# Side-chain replacements in a minibinder against a Bacillota histidine kinase

The starting design was a 63-residue minibinder that laid its first helix across the strands and loops of a histidine kinase from Bacillota, whose sequence here may represent a single domain. Nothing was measured in a laboratory: every structure and effect came from computational prediction.

Target sequence: MKLTIHESNDQDELEIIVKCKEMNEEVIKVLTSIRSLERKVLGTLDGKIHLLLPSDIFYFESVDKKNFAYTKQSVYEVSLRLYQIEELFGDGNFFRATKATILNLDKIKTITPRLGGRVEVTLDNGENMIVSRQYVSGLKEKIGF

Starting design: QEMSRSSRILRAAAALRRTARVLEFDIEDVGDGDPEALERLKAQLAIVESQIERLKEELSKLQ

Backbone model:
Amino acid sequence: MKLTIHESNDQDELEIIVKCKEMNEEVIKVLTSIRSLERKVLGTLDGKIHLLLPSDIFYFESVDKKNFAYTKQSVYEVSLRLYQIEELFGDGNFFRATKATILNLDKIKTITPRLGGRVEVTLDNGENMIVSRQYVSGLKEKIGF
Amino acid sequence: QEMSRSSRILRAAAALRRTARVLEFDIEDVGDGDPEALERLKAQLAIVESQIERLKEELSKLQ
């Protein structure tokens, strides 16, 4: 395995290029190791930028054109919009529960059916959230209930 | 393990928004079938919405 590092003042982001003859088991192991790095979410609280682990986030909410990440201890403003959060984390545990809310499925403690085709979820921090009717079928498919 | 004032305000507002959402669903479910219940629910929703607005004002003063 050959490792080459190119540094440039013009480079805007960390870029990783894997050059291989074929997608074999060795290449897959390298890609899996890179994917095991957890992507941090940038959040602002009291004028400071925090690096948030997705696993610490209970939900995102859009309020008055601002977006927030809710952890157990704090609430952070994030620059990501809800559709961007879906693109980055939608293959994982984050699910759009309402027009304005994306919840972390790993934080769901209970699921209770409600009238009108809605569902109420209770999160591990004791918060409750209503899943809007249009998203309930997707939630059922993702969790299998 | 101290929650900042801004985080406390934002979390309180989020809890109130959840309460408002439940009231909105109750209003939809009652409809025109019980006018007295409908008026009580609307009055409760107005109070919750007012509390949310006060929290938004309080938050803006922290900045």

Early in the binder's first helix, Ser7, Leu10 and Arg11 gathered around target Val75. Midway along, Arg17 paired with target Glu61, and at the far end Phe25, Glu28 and Asp29 met target Arg118. The second helix reached the target through Lys56. Each step below was made on, and compared with, the best design so far, called the working design.

## Step 1: Arg17→His

Histidine replaced binder Arg17, which had formed a salt bridge with target Glu61, rested against Val63 and hydrogen-bonded to Tyr70. The predicted effect was strongly negative, and arginine stayed. The binder could no longer be placed with confidence. Histidine, shorter and mostly uncharged, probably could not reproduce the pairing with Glu61.

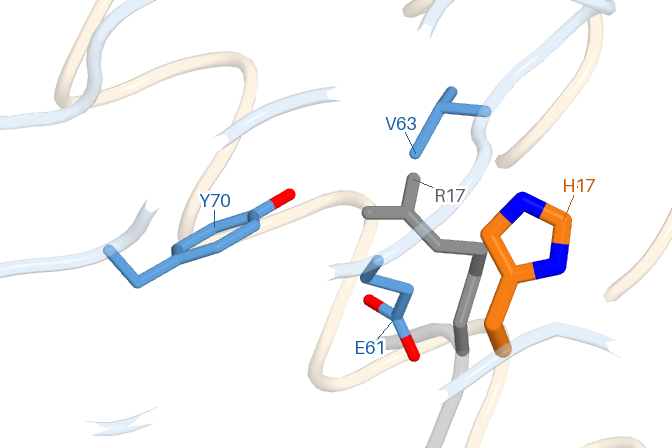
Arg17→His, with the old side chain in gray, the new one in orange and target Glu61, Val63 and Tyr70 in blue. Each close-up shows one of several predicted models, with close polar atoms joined by dashes; the discussion ignores those that don't recur across predictions.

## Step 2: Arg17→Gln

The same arginine, the partner of target Glu61, was changed to glutamine. This was expected to reduce affinity and was not kept. Gln17 hydrogen-bonded to the backbone of target Ser62, while binder Leu10 gained contacts with target Val63 and Tyr70, and binder Arg21 with target Thr98. These apparently did not make up for arginine's salt bridge and other contacts.

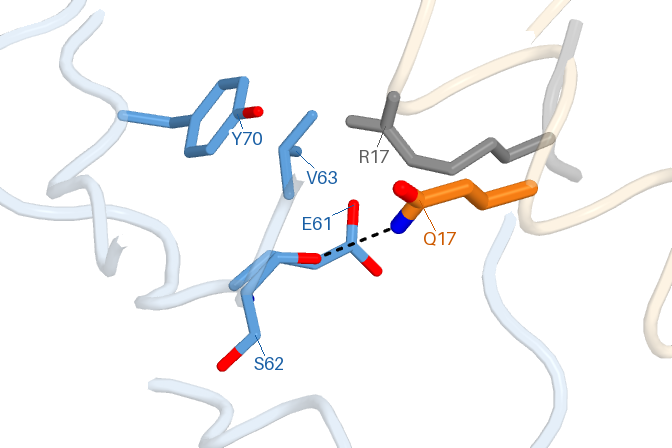
Arg17→Gln beside target Glu61, Ser62, Val63 and Tyr70.

## Step 3: Gln1→Asn

The binder's first residue, Gln1, which hydrogen-bonded to target Gln73, was shortened to asparagine. The predicted effect was neutral, so the working design stood. Asn1 only grazed Gln73, suggesting that this terminal hydrogen bond had contributed little.

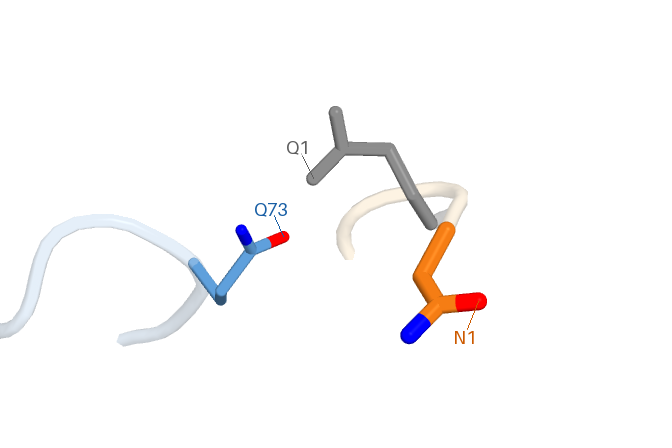
Gln1→Asn beside target Gln73.

## Step 4: Gln1→Tyr and Ala14→Asn

Tyrosine replaced binder Gln1, the partner of target Gln73, and asparagine replaced binder Ala14, which lay against target Tyr70. The pair was computed to be highly unfavorable and was discarded. No reliable binding arrangement emerged. A larger, polar residue may have fitted poorly against Tyr70, but neither replacement was tested alone.

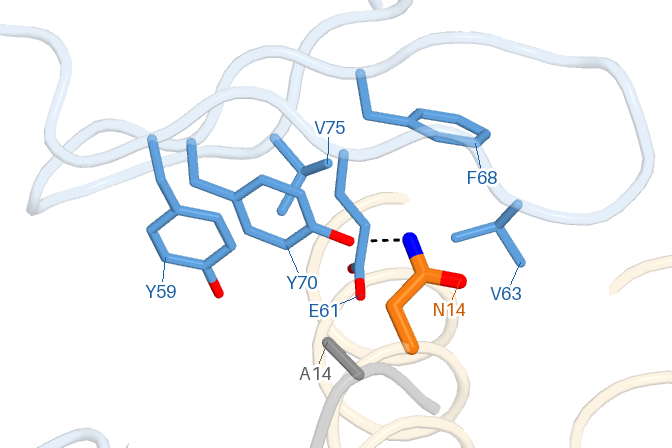
Ala14→Asn among target Tyr59, Glu61, Val63, Phe68, Tyr70 and Val75.

## Step 5: Gln1→Met and Arg17→Leu

Binder Gln1 became methionine and Arg17 became leucine, altering the partners of target Gln73 and Glu61. The variant came out far behind in the prediction and was dropped. Its position on the target was uncertain. Leucine cannot form a salt bridge, which would fit the earlier losses at position 17, although Met1 may also have contributed.

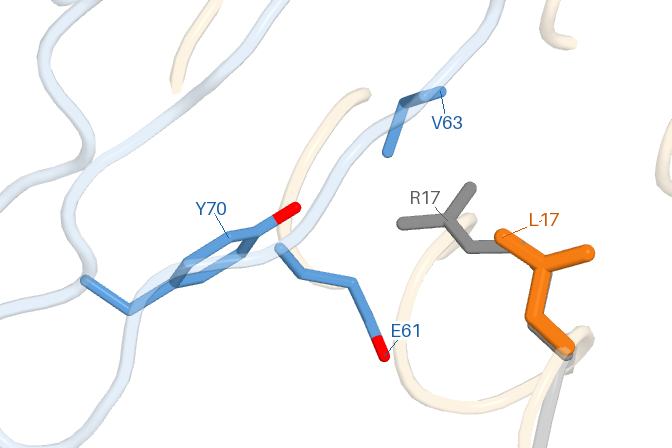
Arg17→Leu with target Glu61, Val63 and Tyr70.

## Step 6: Leu10→Arg

Binder Leu10, which rested on target Phe68 and Val75, was replaced by arginine. This was predicted to improve binding, and Arg10 entered the working design. It lay against the same residues, so the contacts did not explain the gain. Arginine's long hydrocarbon stem can preserve nonpolar packing while its charged tip stays in water, which may be why it fitted here.

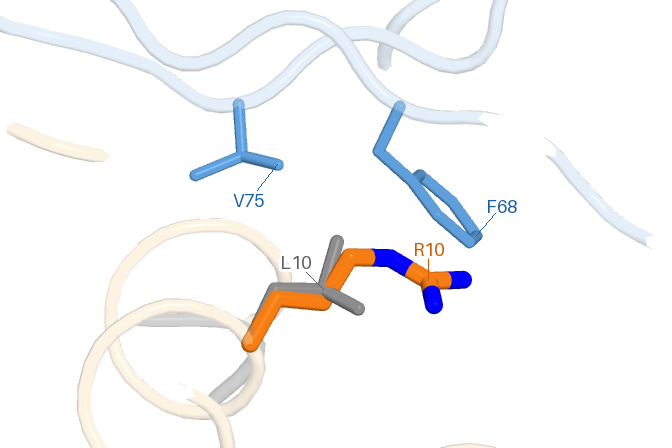
Leu10→Arg against target Phe68 and Val75.

## Step 7: Lys56→Pro

In the binder's second helix, proline replaced Lys56, the salt-bridge partner of target Asp64. The predicted effect was negative, and lysine was retained. Pro56 made no lasting contact with the target. The lost charge pair was a likely cause, though proline, lacking a backbone amide hydrogen, could also have disturbed the helix.

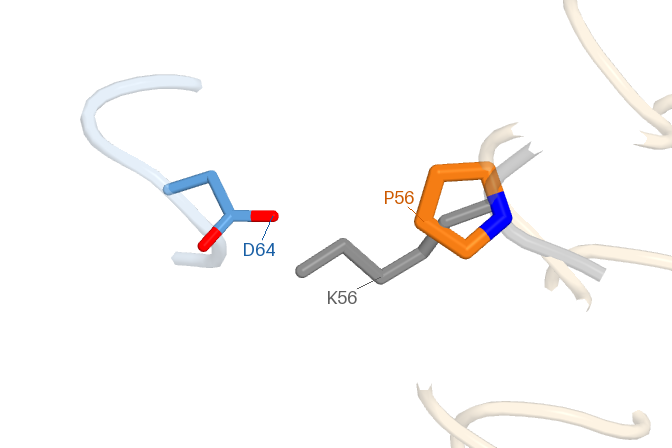
Lys56→Pro near target Asp64.

## Step 8: Phe25→Tyr and Asp29→Ser

Binder Phe25, which lay against target Arg118 and Ile130, became tyrosine. Binder Asp29, by now only brushing target Leu115 and Arg118, became serine. Predicted binding was essentially unchanged, and neither was adopted. Tyr25 kept the ring's contacts, while Ser29 had no stable partner. The added hydroxyl and the lost charge seemed to matter little, unless their effects cancelled.

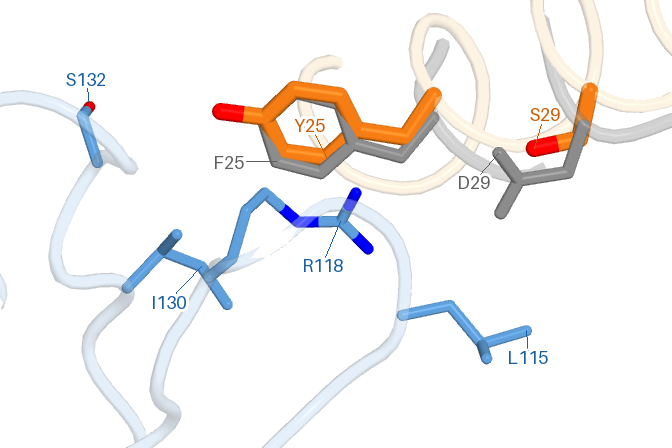
Phe25→Tyr and Asp29→Ser with target Leu115, Arg118, Ile130 and Ser132.

## Step 9: Ser4→Pro and Phe25→Glu

Proline replaced binder Ser4, a loop residue that grazed target Leu45 and Asp46, and glutamate replaced binder Phe25, whose ring rested on target Arg118 and Ile130. The pair was computed to be favorable, and both were carried forward.

Glu25 formed a salt bridge with target Arg118, while Pro4 lightly touched target Leu45, Gln73 and Ser74. Binder Met3 gained packing against target Ser74, and binder Arg11 settled against target Tyr70 and Glu127 while losing its hydrogen bond to the Thr71 backbone. The new charge pair was a plausible cause, but proline may also have stiffened the loop, and the two effects were not separated.

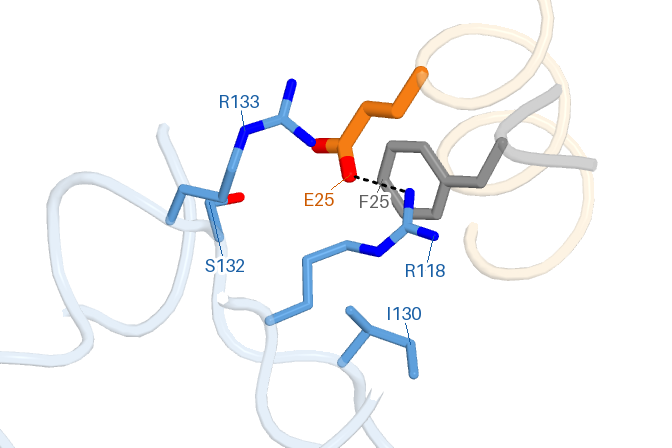
Phe25→Glu with target Arg118, Ile130, Ser132 and Arg133.

## Step 10: Arg21→Leu

Binder Arg21, which leaned on target Thr98, was changed to leucine. The replacement was expected to enhance affinity and joined the working design. Leu21 kept the Thr98 contact, binder Val22 now met target Arg118, and binder Glu28 gained a salt bridge with target Arg133. Leucine probably supplied the packing without a positive charge, letting this end of the helix settle beside the target's arginines.

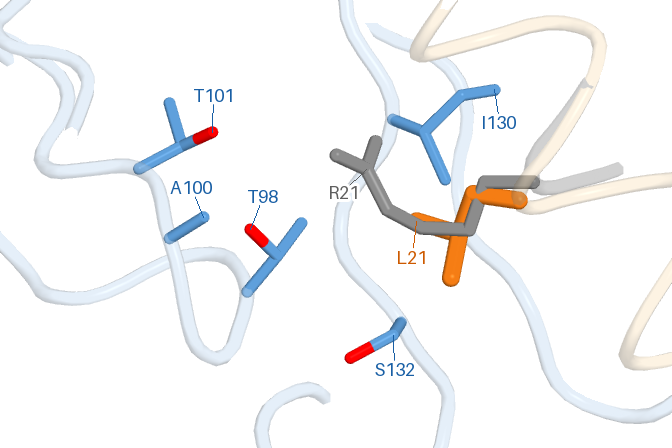
Arg21→Leu among target Thr98, Ala100, Thr101, Ile130 and Ser132.

## Step 11: Gln51→Arg and Glu53→Ala

In the binder's second helix, Gln51 became arginine and Glu53 became alanine; neither had consistently touched the target. The pair was predicted to impair binding severely and was rejected.

The new residues also stayed out of contact, yet the interface shifted. Binder Glu28 and Lys56 lost their salt bridges to target Arg133 and Asp64, although binder Glu25 picked up Arg133. Binder Arg40 came against target Leu115, close to the like-charged Arg118. Both replacements made the binder more positive, which may have altered its seating.

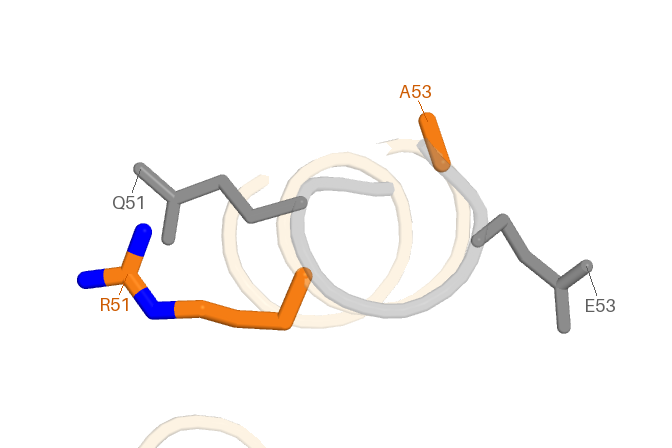
Gln51→Arg and Glu53→Ala, with the old binder overlaid on the new pose and no target residue near enough to draw.

## Step 12: Met3→Glu

Glutamate replaced binder Met3, which lay against target Gln73 and Ser74. The variant came out level in the prediction, and methionine remained. Glu3 kept only the Gln73 contact, suggesting that packing against Ser74 from this loop position was dispensable.

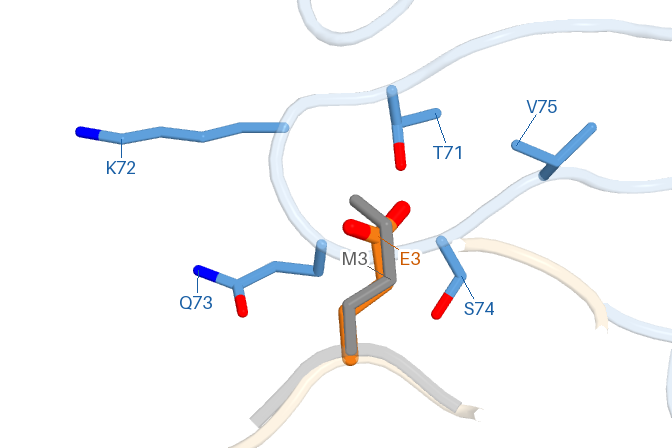
Met3→Glu beside target Thr71, Lys72, Gln73, Ser74 and Val75.

## Step 13: Val48→Thr

Binder Val48, a second-helix residue with no persistent target contact, became threonine. The computed effect was negligible, and the working design was unchanged. Thr48 likewise stayed off the interface, and its similar size and branching probably made it easy to accommodate.

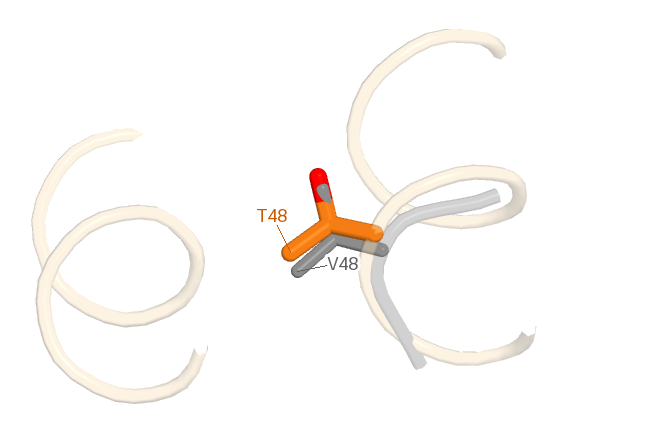
Val48→Thr, with no target residue close enough to show.

## Step 14: Ser50→Ala

Alanine replaced binder Ser50, which also lacked a regular partner on the target. Expected affinity stayed about the same, so serine was kept. Ala50 gained no lasting contact, and alanine's general preference for helices brought no evident benefit.

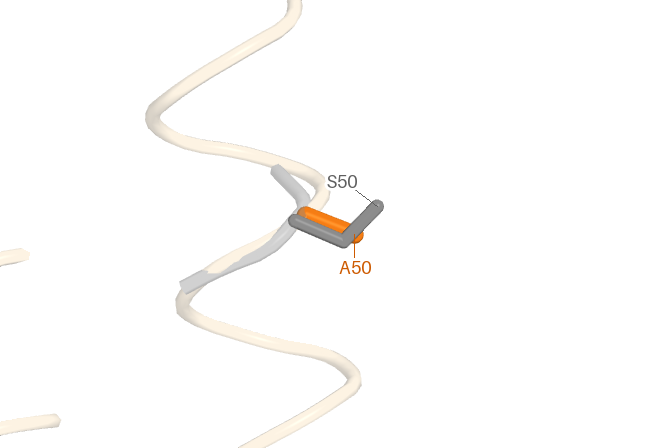
Ser50→Ala, with no target residue within drawing range.

## Step 15: Glu28→Asp

Binder Glu28, salt-bridged to target Arg133, was shortened to aspartate. The predicted effect was strongly negative, and glutamate stayed.

Asp28 had no steady partner. Binder Leu21 and Glu25 lost their packing against target Thr98 and Arg118, and binder Lys56 lost its bridge to target Asp64. Binder Arg40 moved against target Leu115 and Gly116, again near Arg118. Since the charge was preserved, reach was the likely problem: removing one methylene group apparently broke a link that helped position the whole binder.

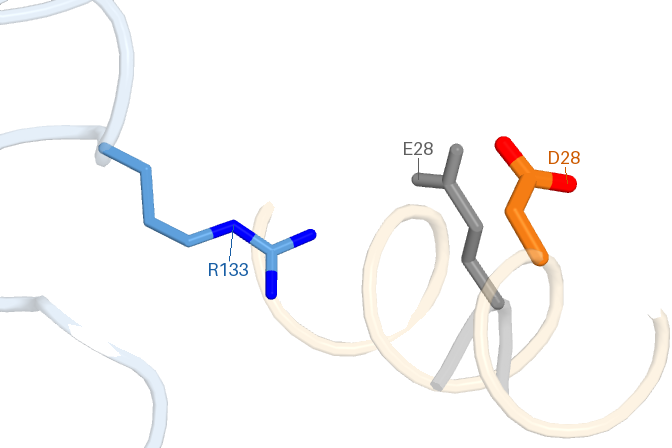
Glu28→Asp near target Arg133.

## Step 16: Met3→Glu and Ser50→Ala

Two earlier binder replacements were combined: glutamate for Met3, which touched target Gln73 and Ser74, and alanine for Ser50, away from the interface. Together they were computed to be neutral and were not adopted. Glu3 again touched Gln73 and Ala50 found no partner, just as when each was made alone.

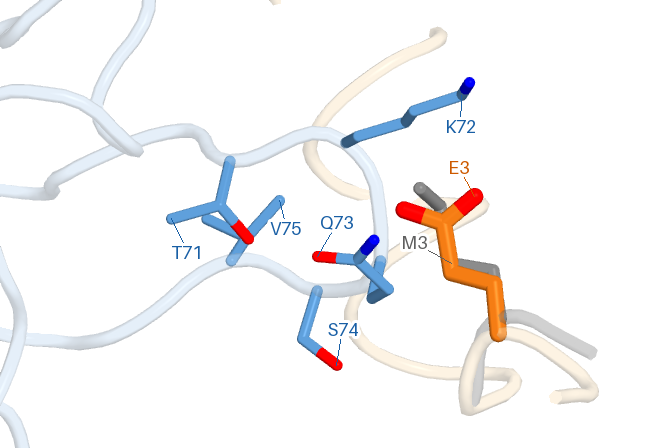
Met3→Glu alongside the target stretch from Thr71 to Val75.

## Step 17: Glu25→Asp and Lys61→Ala

Binder Glu25 became aspartate and Lys61 became alanine. Glu25 had lain against target Arg118 and Arg133, forming a salt bridge with the former and a hydrogen bond from its own backbone to the latter; Lys61 had no stable target contact. The pair was expected to reduce affinity sharply and was set aside.

Asp25 kept its Arg118 contacts but lost Arg133, and Ala61 remained off the interface. Binder Val22 parted from target Arg118, as did binder Lys56 from target Asp64. The shorter acid may have held its salt bridge at the cost of shifting the helix, though a role for Ala61 could not be excluded.

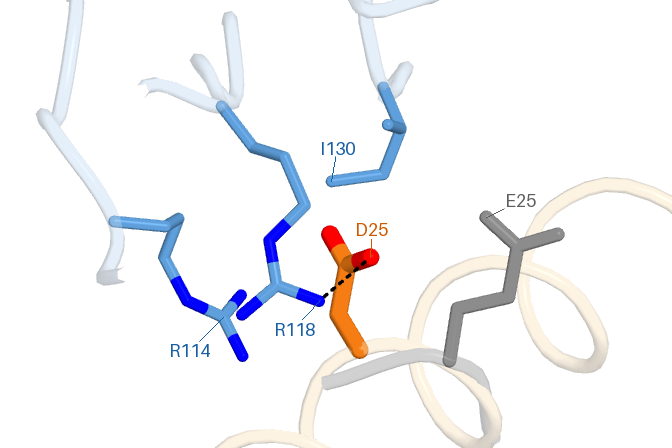
Glu25→Asp with target Arg114, Arg118 and Ile130, the old binder superimposed on the new pose.

## Step 18: Arg17→Asn and Asp26→Glu

Asparagine replaced binder Arg17, which paired with target Glu61 and rested on Val63, while glutamate replaced binder Asp26, then salt-bridged to target Arg118. The variant fell far behind in the prediction and was discarded.

Asn17 scarcely reached Glu61, whereas Glu26 kept the Arg118 bridge. Binder Asp29 also paired with Arg118, and binder Glu25 traded its packing there for a hydrogen bond to target Ser132. The earlier single replacements at position 17 made the loss of arginine the likelier cause, although Glu26 was never tested alone.

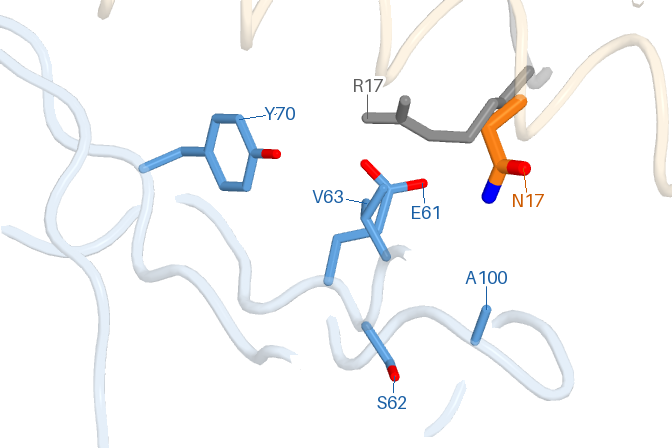
Arg17→Asn among target Glu61, Ser62, Val63, Tyr70 and Ala100.

## Step 19: Met3→Glu and Arg5→Glu

Glutamate replaced both binder Met3, which touched target Gln73 and Ser74, and binder Arg5, which had no consistent target contact. No appreciable change in binding was predicted, and the working design stood. Glu3 rested on Gln73 and Glu5 stayed unengaged, so this end of the binder seemed tolerant of added negative charge.

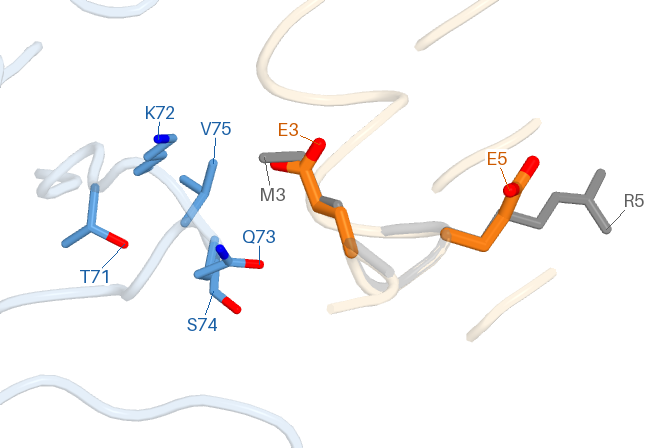
Met3→Glu and Arg5→Glu with target Thr71 through Val75.

## The final design

The best design was the one reached in step 10, carrying Ser4→Pro, Leu10→Arg, Arg21→Leu and Phe25→Glu. It came out far ahead of the starting design in the prediction, with a confidently modelled interface.

Final design: QEMPRSSRIRRAAAALRRTALVLEEDIEDVGDGDPEALERLKAQLAIVESQIERLKEELSKLQ

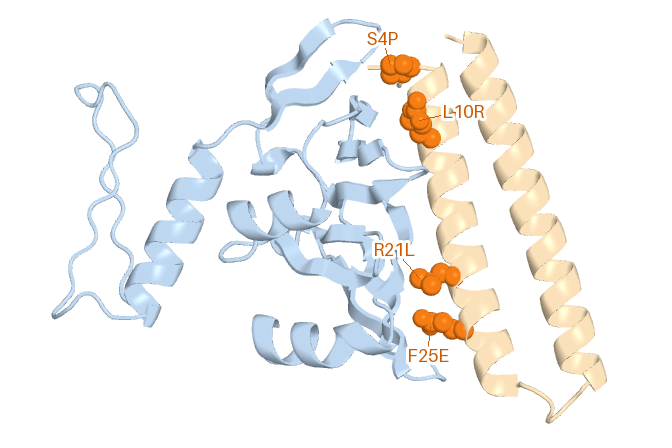
The whole final complex, with the target in pale blue, the binder in pale orange and side chains that differ from the start as orange spheres.

## What this target wants from a binder

The predictions favored a helix whose charges complemented the target along its length. Its early and middle turns carried arginines: Arg10 against target Phe68 and Val75, Arg11 and Arg18 paired with target Glu127, and Arg17 paired with target Glu61. Every variant lacking Arg17 fell behind. Small binder residues, Ser7 and Ala14, sat against target Val75 and Tyr70, although neither they nor Arg11 and Arg18 were varied individually.

Farther along, the predictions favored nonpolar packing followed by acids. Leucine was preferred to arginine at binder position 21, against target Thr98, and binder Val22 covered target Arg118 and Ile130. Binder Glu25 and Asp26 paired with target Arg118, and binder Glu28 and Asp29 with target Arg133. Glutamate's length was favored at position 28 and, less certainly, at 25. On the second helix, the predictions favored keeping Lys56 opposite target Asp64.

The changes to avoid, by these predictions, were shorter or uncharged residues at binder position 17, shortened acids at 28 and probably 25, and proline at 56. Extra bulk at 14 and added positive charge on the second helix were also suspect, on the evidence of paired replacements only. Binder positions 3, 5, 48 and 50 tolerated the replacements tried but offered no predicted gain.